Biochemist: The target is osmotically inducible protein C from Listeriaceae: MELVKNGKVLELVHPNGNWTLIKEEGFSPVQITVAAVAACSGYVYQTLLEKKRIELNDITIHTDYEQDQESAVHVLTKINVTFTVDLVDKSNQAKAEKAVHLVKDACPVAKSLDPSIEINEIVVFK

The starting minibinder is: GSLKEELIELFEEAAEKVAEAVKSGESTEDVEEETKERVLEILDRNRDKGVDIMDVFALFADFVDYAADHGAEGFEERLEEAFDELLQ

A model of the two together, with the target as the first chain:
Amino acid sequence: MELVKNGKVLELVHPNGNWTLIKEEGFSPVQITVAAVAACSGYVYQTLLEKKRIELNDITIHTDYEQDQESAVHVLTKINVTFTVDLVDKSNQAKAEKAVHLVKDACPVAKSLDPSIEINEIVVFK
Amino acid sequence: GSLKEELIELFEEAAEKVAEAVKSGESTEDVEEETKERVLEILDRNRDKGVDIMDVFALFADFVDYAADHGAEGFEERLEEAFDELLQ
């Protein structure tokens, strides 16, 4: 994996197109960290539901985050992940909702972050 | 083995507490959270056994739901069957 400098910007090199790692033209390093948590959480949640034989028509993920504005470094303090899920069988909503609480403890990306970062993962059903 | 025995004992204890909480009209959330933490501890001590945490968590969620609906009676036999398949 390689990053290259293009003017004043760092780009993550990829055959399908480089990723511009600055907020104004792409995603900042903080935003990529948040996206990594959300994506890992999404794969974990889908796998848990699959193992429970709960089928999905669709899943989308919304994420937001907070940084400590009072510190000099502005570290991440909170990551919110919201799964919007369309279940094939709506009677499984309670089981799917309960399962979401297992996600962050099975997610290697979330588990690798400083434990002081509050990670909240919720599901909403269509 | 020892991993199987630890998980079965933990799930039996959890099932009894879940059934009691439901019977008393209480939330099962504290029992579920405590049990999840103990599952993580057991799996960490046995990380060289190659057990998939996702399989154990899915099974945990299923058995918590079962205990809430049907109580803890006959639970040990159901756990033995599930863990024999999972860990073998």
């Amino acid at each position: 994996m390689e990053l290259v400098k293009n003017g004043k910007v760092l780009e993550l090199v990829h055959p399908n197109g480089n990723w511009t790692l600055i907020k104004e033209e792409g995603f900042s390093p903080v935003q990529i960290t948040v996206a990594a948590v959300a994506a890992c959480s999404g794969y974990v949640y889908q796998t848990l539901l699959e193992k429970k034989r709960i089928e999905l028509n669709d899943i989308t993920i919304h994420t937001d985050y907070e940084q400590d504005q009072e510190s000099a470094v502005h570290v991440l303090t909170k990551i919110n992940v919201t799964f919007t899920v369309d279940l094939v069988d709506k009677s499984n909503q309670a089981k799917a909702e309960k399962a979401v609480h297992l996600v962050k403890d099975a997610c290697p990306v979330a588990k690798s972050l400083d434990p002081s970062i509050e990670i909240n993962e919720i599901v909403v059903f269509k | 083995g020892s991993l199987k025995e630890e998980l079965i004992e933990l799930f039996e204890e959890a099932a009894e507490k879940v059934a009691e909480a439901v019977k008393s009209g209480e939330s099962t959330e504290d029992v579920e959270e405590e049990t999840k933490e103990r599952v993580l501890e057991i799996l960490d001590r046995n990380r060289d056994k190659g057990v998939d945490i996702m399989d154990v968590f899915a099974l945990f969620a299923d058995f918590v739901d079962y205990a809430a609906d049907h109580g803890a009676e006959g639970f040990e036999e159901r756990l033995e069957e599930a863990f024999d398949e999972l860990l073998q």

Structural biologist: All structures and outcomes here are computed, not measured, with each design judged at its predicted interface.

Biochemist: The first mutant carries D52E, M54W and F60K. The binder's loop residue D52 grazes target K51. On helix 3, M54 rests against target V44, T47, L48 and K51, and F60 against target L102. Would this be a poorer binder?

Structural biologist: Yes, it is predicted to be poorer, with no reliable placement on the target. Tryptophan may crowd the patch, and lysine is a poor partner for leucine. The starting design remains the running best.

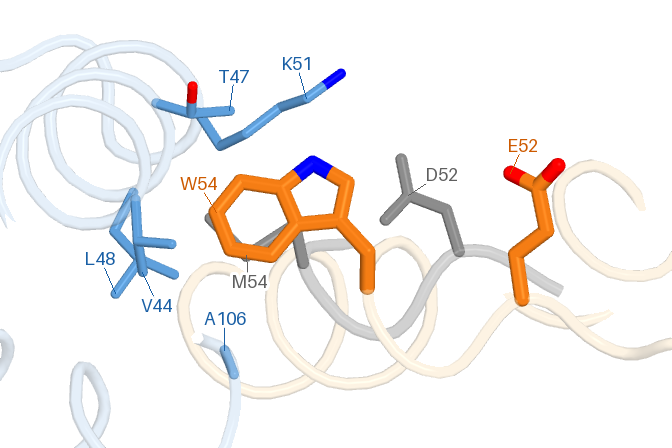
M54W and D52E near target V44, T47, L48 and K51, with old side chains gray, new ones orange and target residues blue. These views use one predicted model apiece and draw its polar contacts as dashes; the text goes by what most predictions agree on, which may be fewer bonds.

Biochemist: Take E32D, D55E and F57V. E32, on helix 2, brushes target K98; D55 salt-bridges target K51; F57 lies against target L102, D105 and A106. Is this mutant worse than the running best?

Structural biologist: Yes, it is predicted to be worse, and its position is uncertain. The charges are preserved, so side-chain reach or the lost aromatic ring may matter.

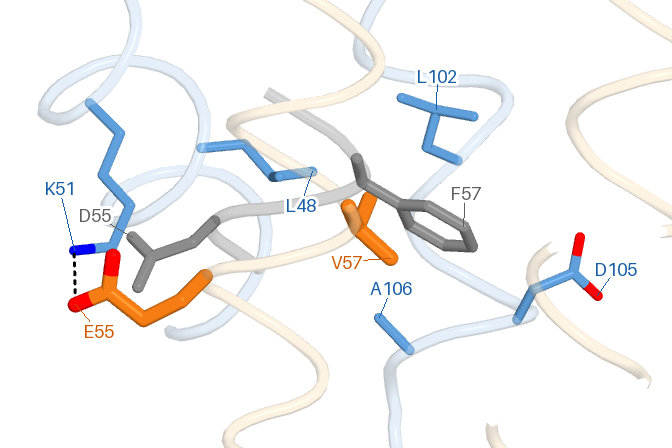
F57V and D55E near target K51, L102, D105 and A106.

Biochemist: D69, on helix 3, has no lasting target contact. How does D69E affect affinity?

Structural biologist: It has no discernible predicted effect. The glutamate finds no stable partner either, and is not kept.

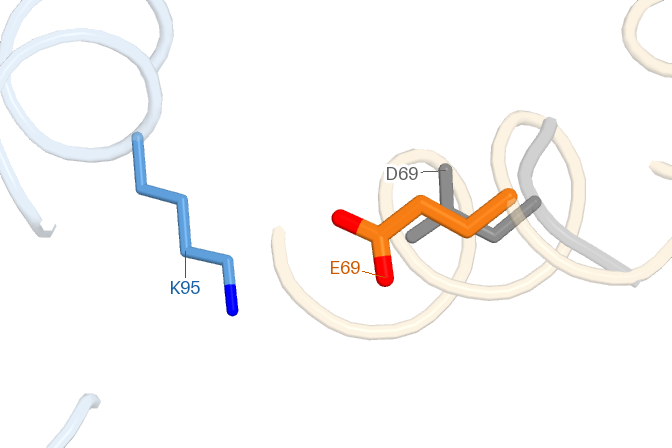
D69E near target K95.

Biochemist: Say whether M54I, facing target V44, T47, L48 and K51, raises binding.

Structural biologist: It does in the prediction, and this becomes the running best. Isoleucine touches the same residues; being less flexible than methionine, it may fit this largely nonpolar surface more snugly.

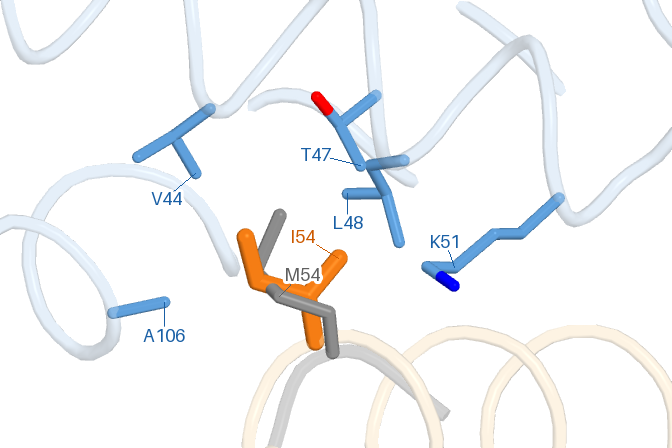
M54I near target V44, T47, L48 and K51.

Biochemist: On helix 2, K36 touches target L102 and salt-bridges target D105, which L40 also touches. D55 pairs with target K51. Are K36H, L40Y and D55R together expected to increase affinity?

Structural biologist: No, a large decrease is expected, with no dependable pose. Both salt bridges are probably lost, and arginine would face a like charge.

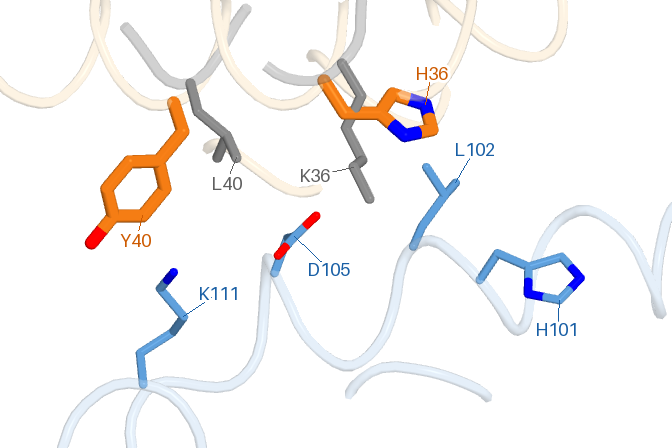
K36H and L40Y near target H101, L102, D105 and K111.

Biochemist: Suppose G1S were present, at the binder's tip, which has no steady hold on the target. Would binding suffer?

Structural biologist: No, it is predicted to be about as good. Serine also stays clear of the target, and is not kept.

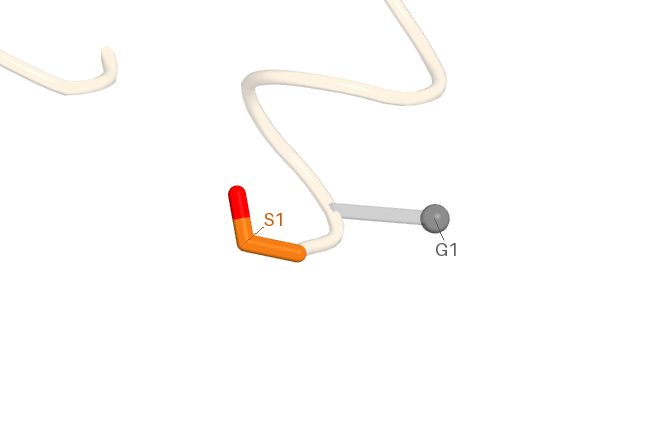
G1S, with the old binder laid onto the new pose and no target residue close enough to draw.

Biochemist: D62, on helix 3, salt-bridges target K52. Is the D62E mutant worse?

Structural biologist: Yes, predicted binding is weaker. Glutamate only skims K52, suggesting that the shorter aspartate positions the charge better.

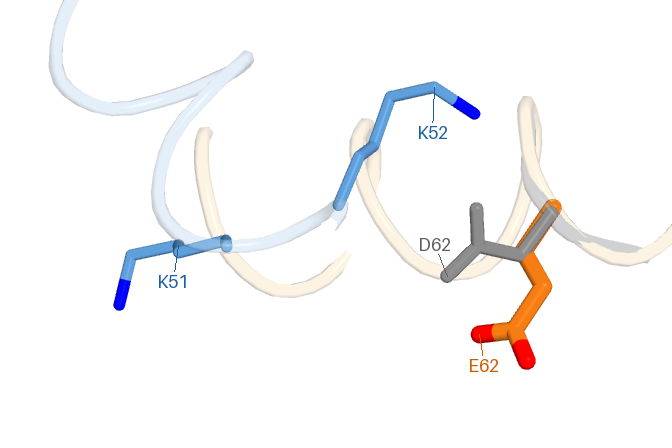
D62E near target K51 and K52.

Biochemist: In the running best, E32 rests against target K98 and salt-bridges it. What does E32K do to affinity?

Structural biologist: Predicted affinity decreases, and the binder cannot be placed reliably. Turning an attraction into a repulsion is the likely cause.

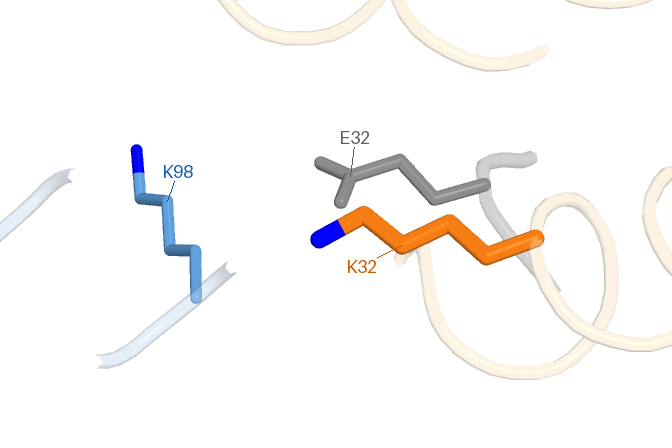
E32K near target K98.

Biochemist: L40 touches target D105, D52 grazes target K51, and A61, on helix 3, sits against target K52. Does combining L40Q, D52E and A61F raise binding?

Structural biologist: It doesn't; predicted binding falls sharply, leaving no trustworthy pose. Phenylalanine may be too big for alanine's space, though it is not tested alone.

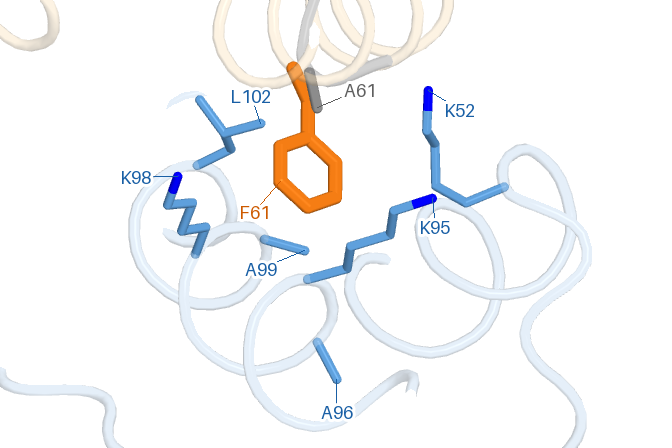
A61F near target K52, K95, K98, A99 and L102.

Biochemist: E32 pairs with target K98, I53 meets target A106, and F57 covers target L102, D105 and A106. Is a mutant with E32N, I53S and F57K expected to gain affinity?

Structural biologist: No, a large loss is expected, and the pose is unresolved. Removing a charge pair along with hydrophobic cover plausibly explains it.

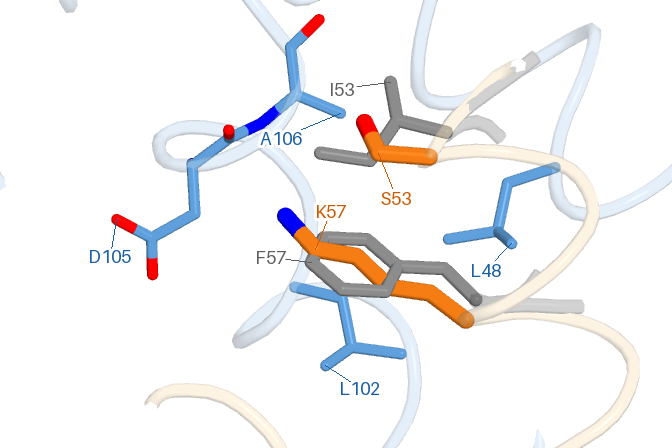
F57K and I53S near target L102, D105 and A106, with the mutant laid onto the earlier design's pose.

Biochemist: D65, on helix 3, salt-bridges target K52 and K98 and touches target K95. Would D65W make a poorer binder?

Structural biologist: Yes, a poorer one in the prediction. Tryptophan settles against target K98, A99 and L102. Binder K36 gains a hydrogen bond to the backbone of target H101, while binder A58 loses target K51. The new contacts apparently cannot repay the lost salt bridges.

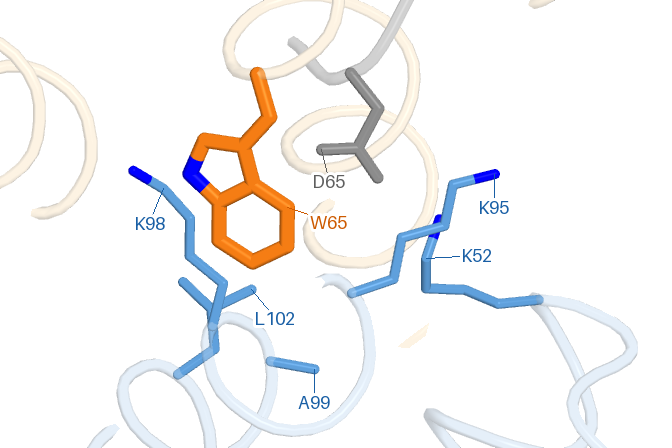
D65W near target K52, K95, K98, A99 and L102.

Biochemist: V18 on helix 1, and A68 and D69 on helix 3, lack steady target contacts. Is the V18I, A68E, D69E mutant worse?

Structural biologist: No, it is predicted to be better and becomes the running best. E68 salt-bridges target K98 and E69 target K95, while binder D65 gives up K98 and I18 makes no lasting contact. The new pairs probably help, but D69E alone was neutral, so its bridge seems to depend on context.

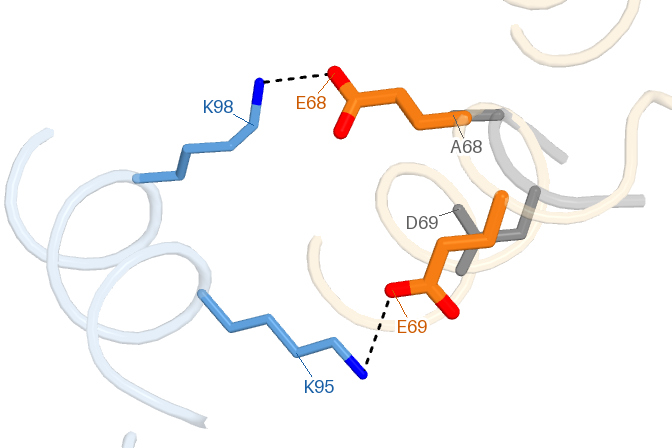
A68E and D69E near target K95 and K98.

Biochemist: Evaluate D30A, at a helix 2 position without a regular target partner.

Structural biologist: Predicted affinity is essentially unchanged. Alanine doesn't engage the target either, so D30 stays.

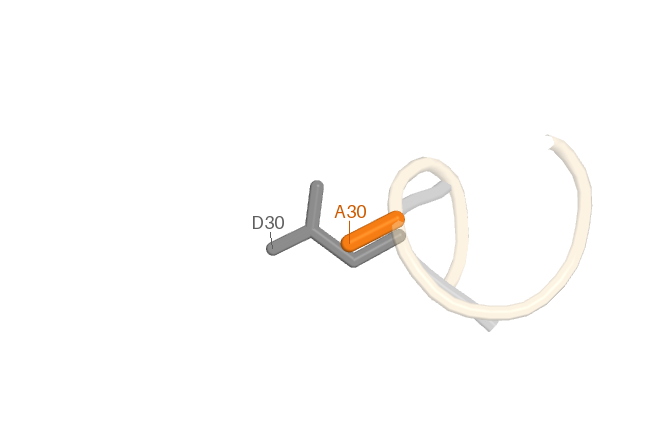
D30A, with no target residue close enough to draw.

Biochemist: I54 covers target V44, T47, L48 and K51; A61 touches target K52; D65 bridges to K52 and touches target K95. Say whether I54A, A61D and D65Y together raise binding.

Structural biologist: They don't; predicted binding drops steeply, with no credible placement. Alanine probably leaves the nonpolar patch underfilled, and tyrosine cannot form a salt bridge.

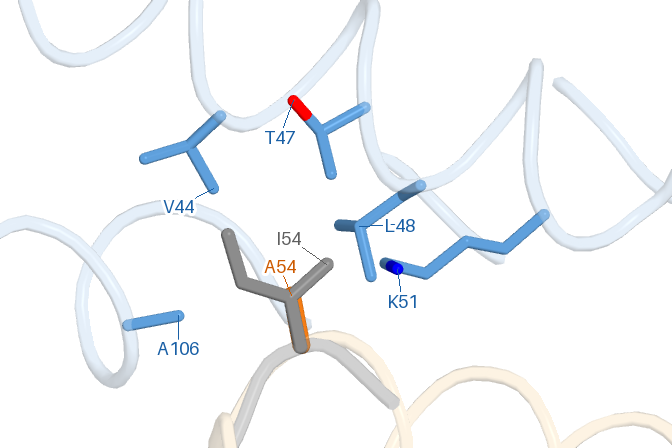
I54A near target V44, T47, L48 and K51.

Biochemist: E32 pairs with target K98, I54 occupies that same patch, and A58 sits against target K51. Should E32L, I54R and A58L increase affinity?

Structural biologist: No, a large decrease is expected, and the pose is uncertain. A lost charge pair, arginine beside K51 and crowding at 58 could each contribute.

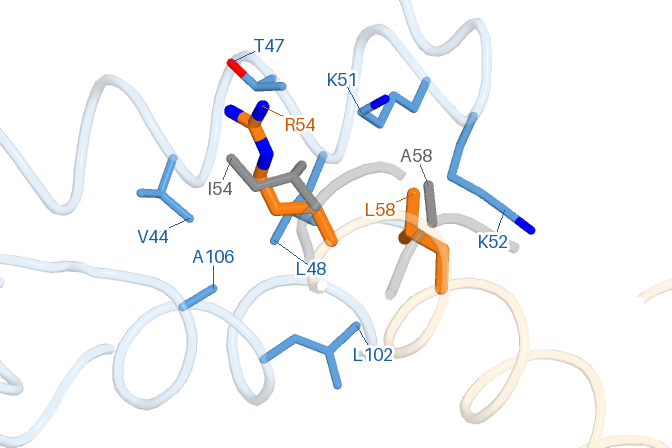
I54R and A58L near target V44, T47, L48, K51 and K52.

Biochemist: L40 touches target D105, D55 pairs with target K51, and E68 with target K98. With L40T, D55H and E68R, would the binder be poorer?

Structural biologist: Yes, far poorer by prediction, with no dependable pose. Losing acids opposite target lysines is a likely contributor.

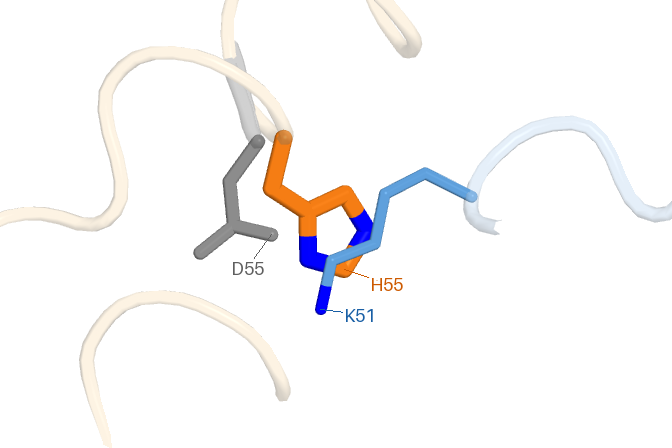
D55H near target K51.

Biochemist: A61 touches target K52, while N46 on helix 2 and Y66 on helix 3 have no steady partners there. Is the N46H, A61S, Y66E mutant worse?

Structural biologist: No, it is predicted to be far better and becomes the running best. S61 keeps the K52 contact and adds a hydrogen bond, and binder E32 again nestles against target K98. H46 and E66 make no lasting contact. The small hydroxyl may suit this spot, but no mutant isolates its contribution.

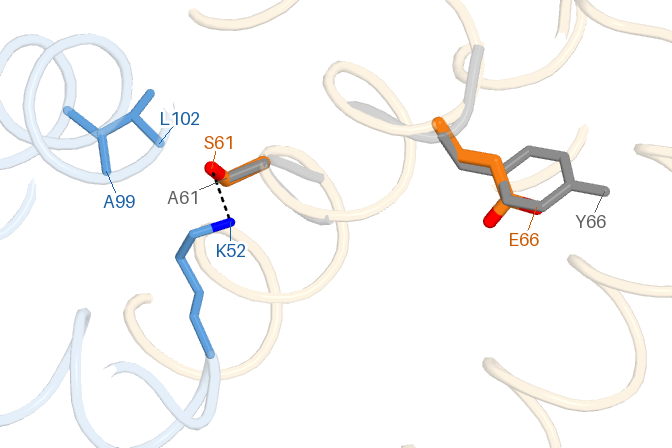
A61S and Y66E near target K52, A99 and L102.

Biochemist: D52 grazes target K51, D62 bridges to target K52, and E68 to target K98. How do D52T, D62T and E68R affect affinity?

Structural biologist: Predicted affinity decreases. T52 loses contact, T62 only brushes K52, and R68 lies against the like-charged K98. Binder I54 also loses target L48. Poorer charge matching is the probable reason.

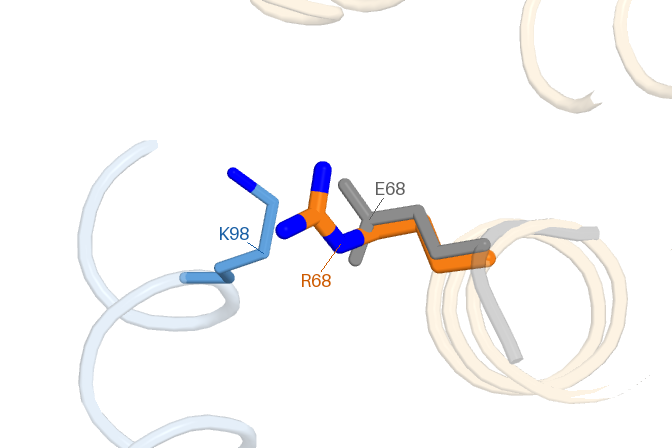
E68R near target K98.

Biochemist: I53 meets target A106, A58 target K51, and F60 target L102. Do I53K, A58M and F60K together raise binding?

Structural biologist: They don't; predicted binding is much lower, and no reliable pose emerges. Lysines probably suit these nonpolar partners badly, and methionine may crowd K51.

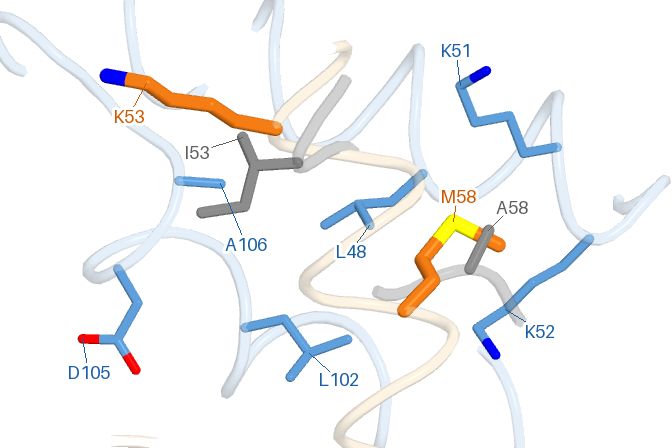
A58M and I53K near target K51, L102, D105 and A106.

Biochemist: Which design is best overall?

Structural biologist: The one carrying V18I, N46H, M54I, A61S, Y66E, A68E and D69E. It has a confident modelled interface and is predicted to bind far better than the start: GSLKEELIELFEEAAEKIAEAVKSGESTEDVEEETKERVLEILDRHRDKGVDIIDVFALFSDFVDEAEEHGAEGFEERLEEAFDELLQ

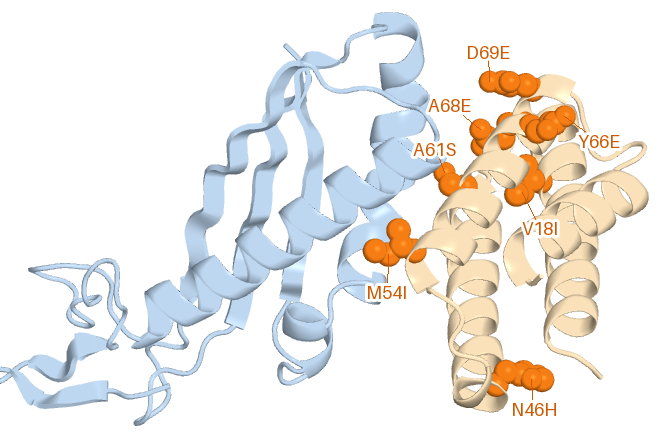
The final complex, with the target pale blue, the binder pale orange and side chains that differ from the start as orange spheres.

Biochemist: What does this target want from a binder?

Structural biologist: The predictions favor a hydrophobic center bordered by matched charges, mostly on binder helix 3. Isoleucine at 54 suits target V44, T47 and L48, while I53, F57 and F60 cover the surface around target L102 and A106. Small side chains appear to fit at 58 and 61, with S61 hydrogen-bonding to target K52.

The target's lysines favor acids: binder D55 for K51, D62 and D65 for K52, E32 and E68 for K98, and E69 for K95. Length matters too, with aspartate preferred at 62. Target D105 takes binder K36, with L40 alongside.

The predictions argue against positive charges facing those lysines and against trading the acid at 65 for an aromatic ring. They also disfavor charged or smaller residues in the hydrophobic center and bulky ones at 58 or 61, though that evidence comes from combined mutations.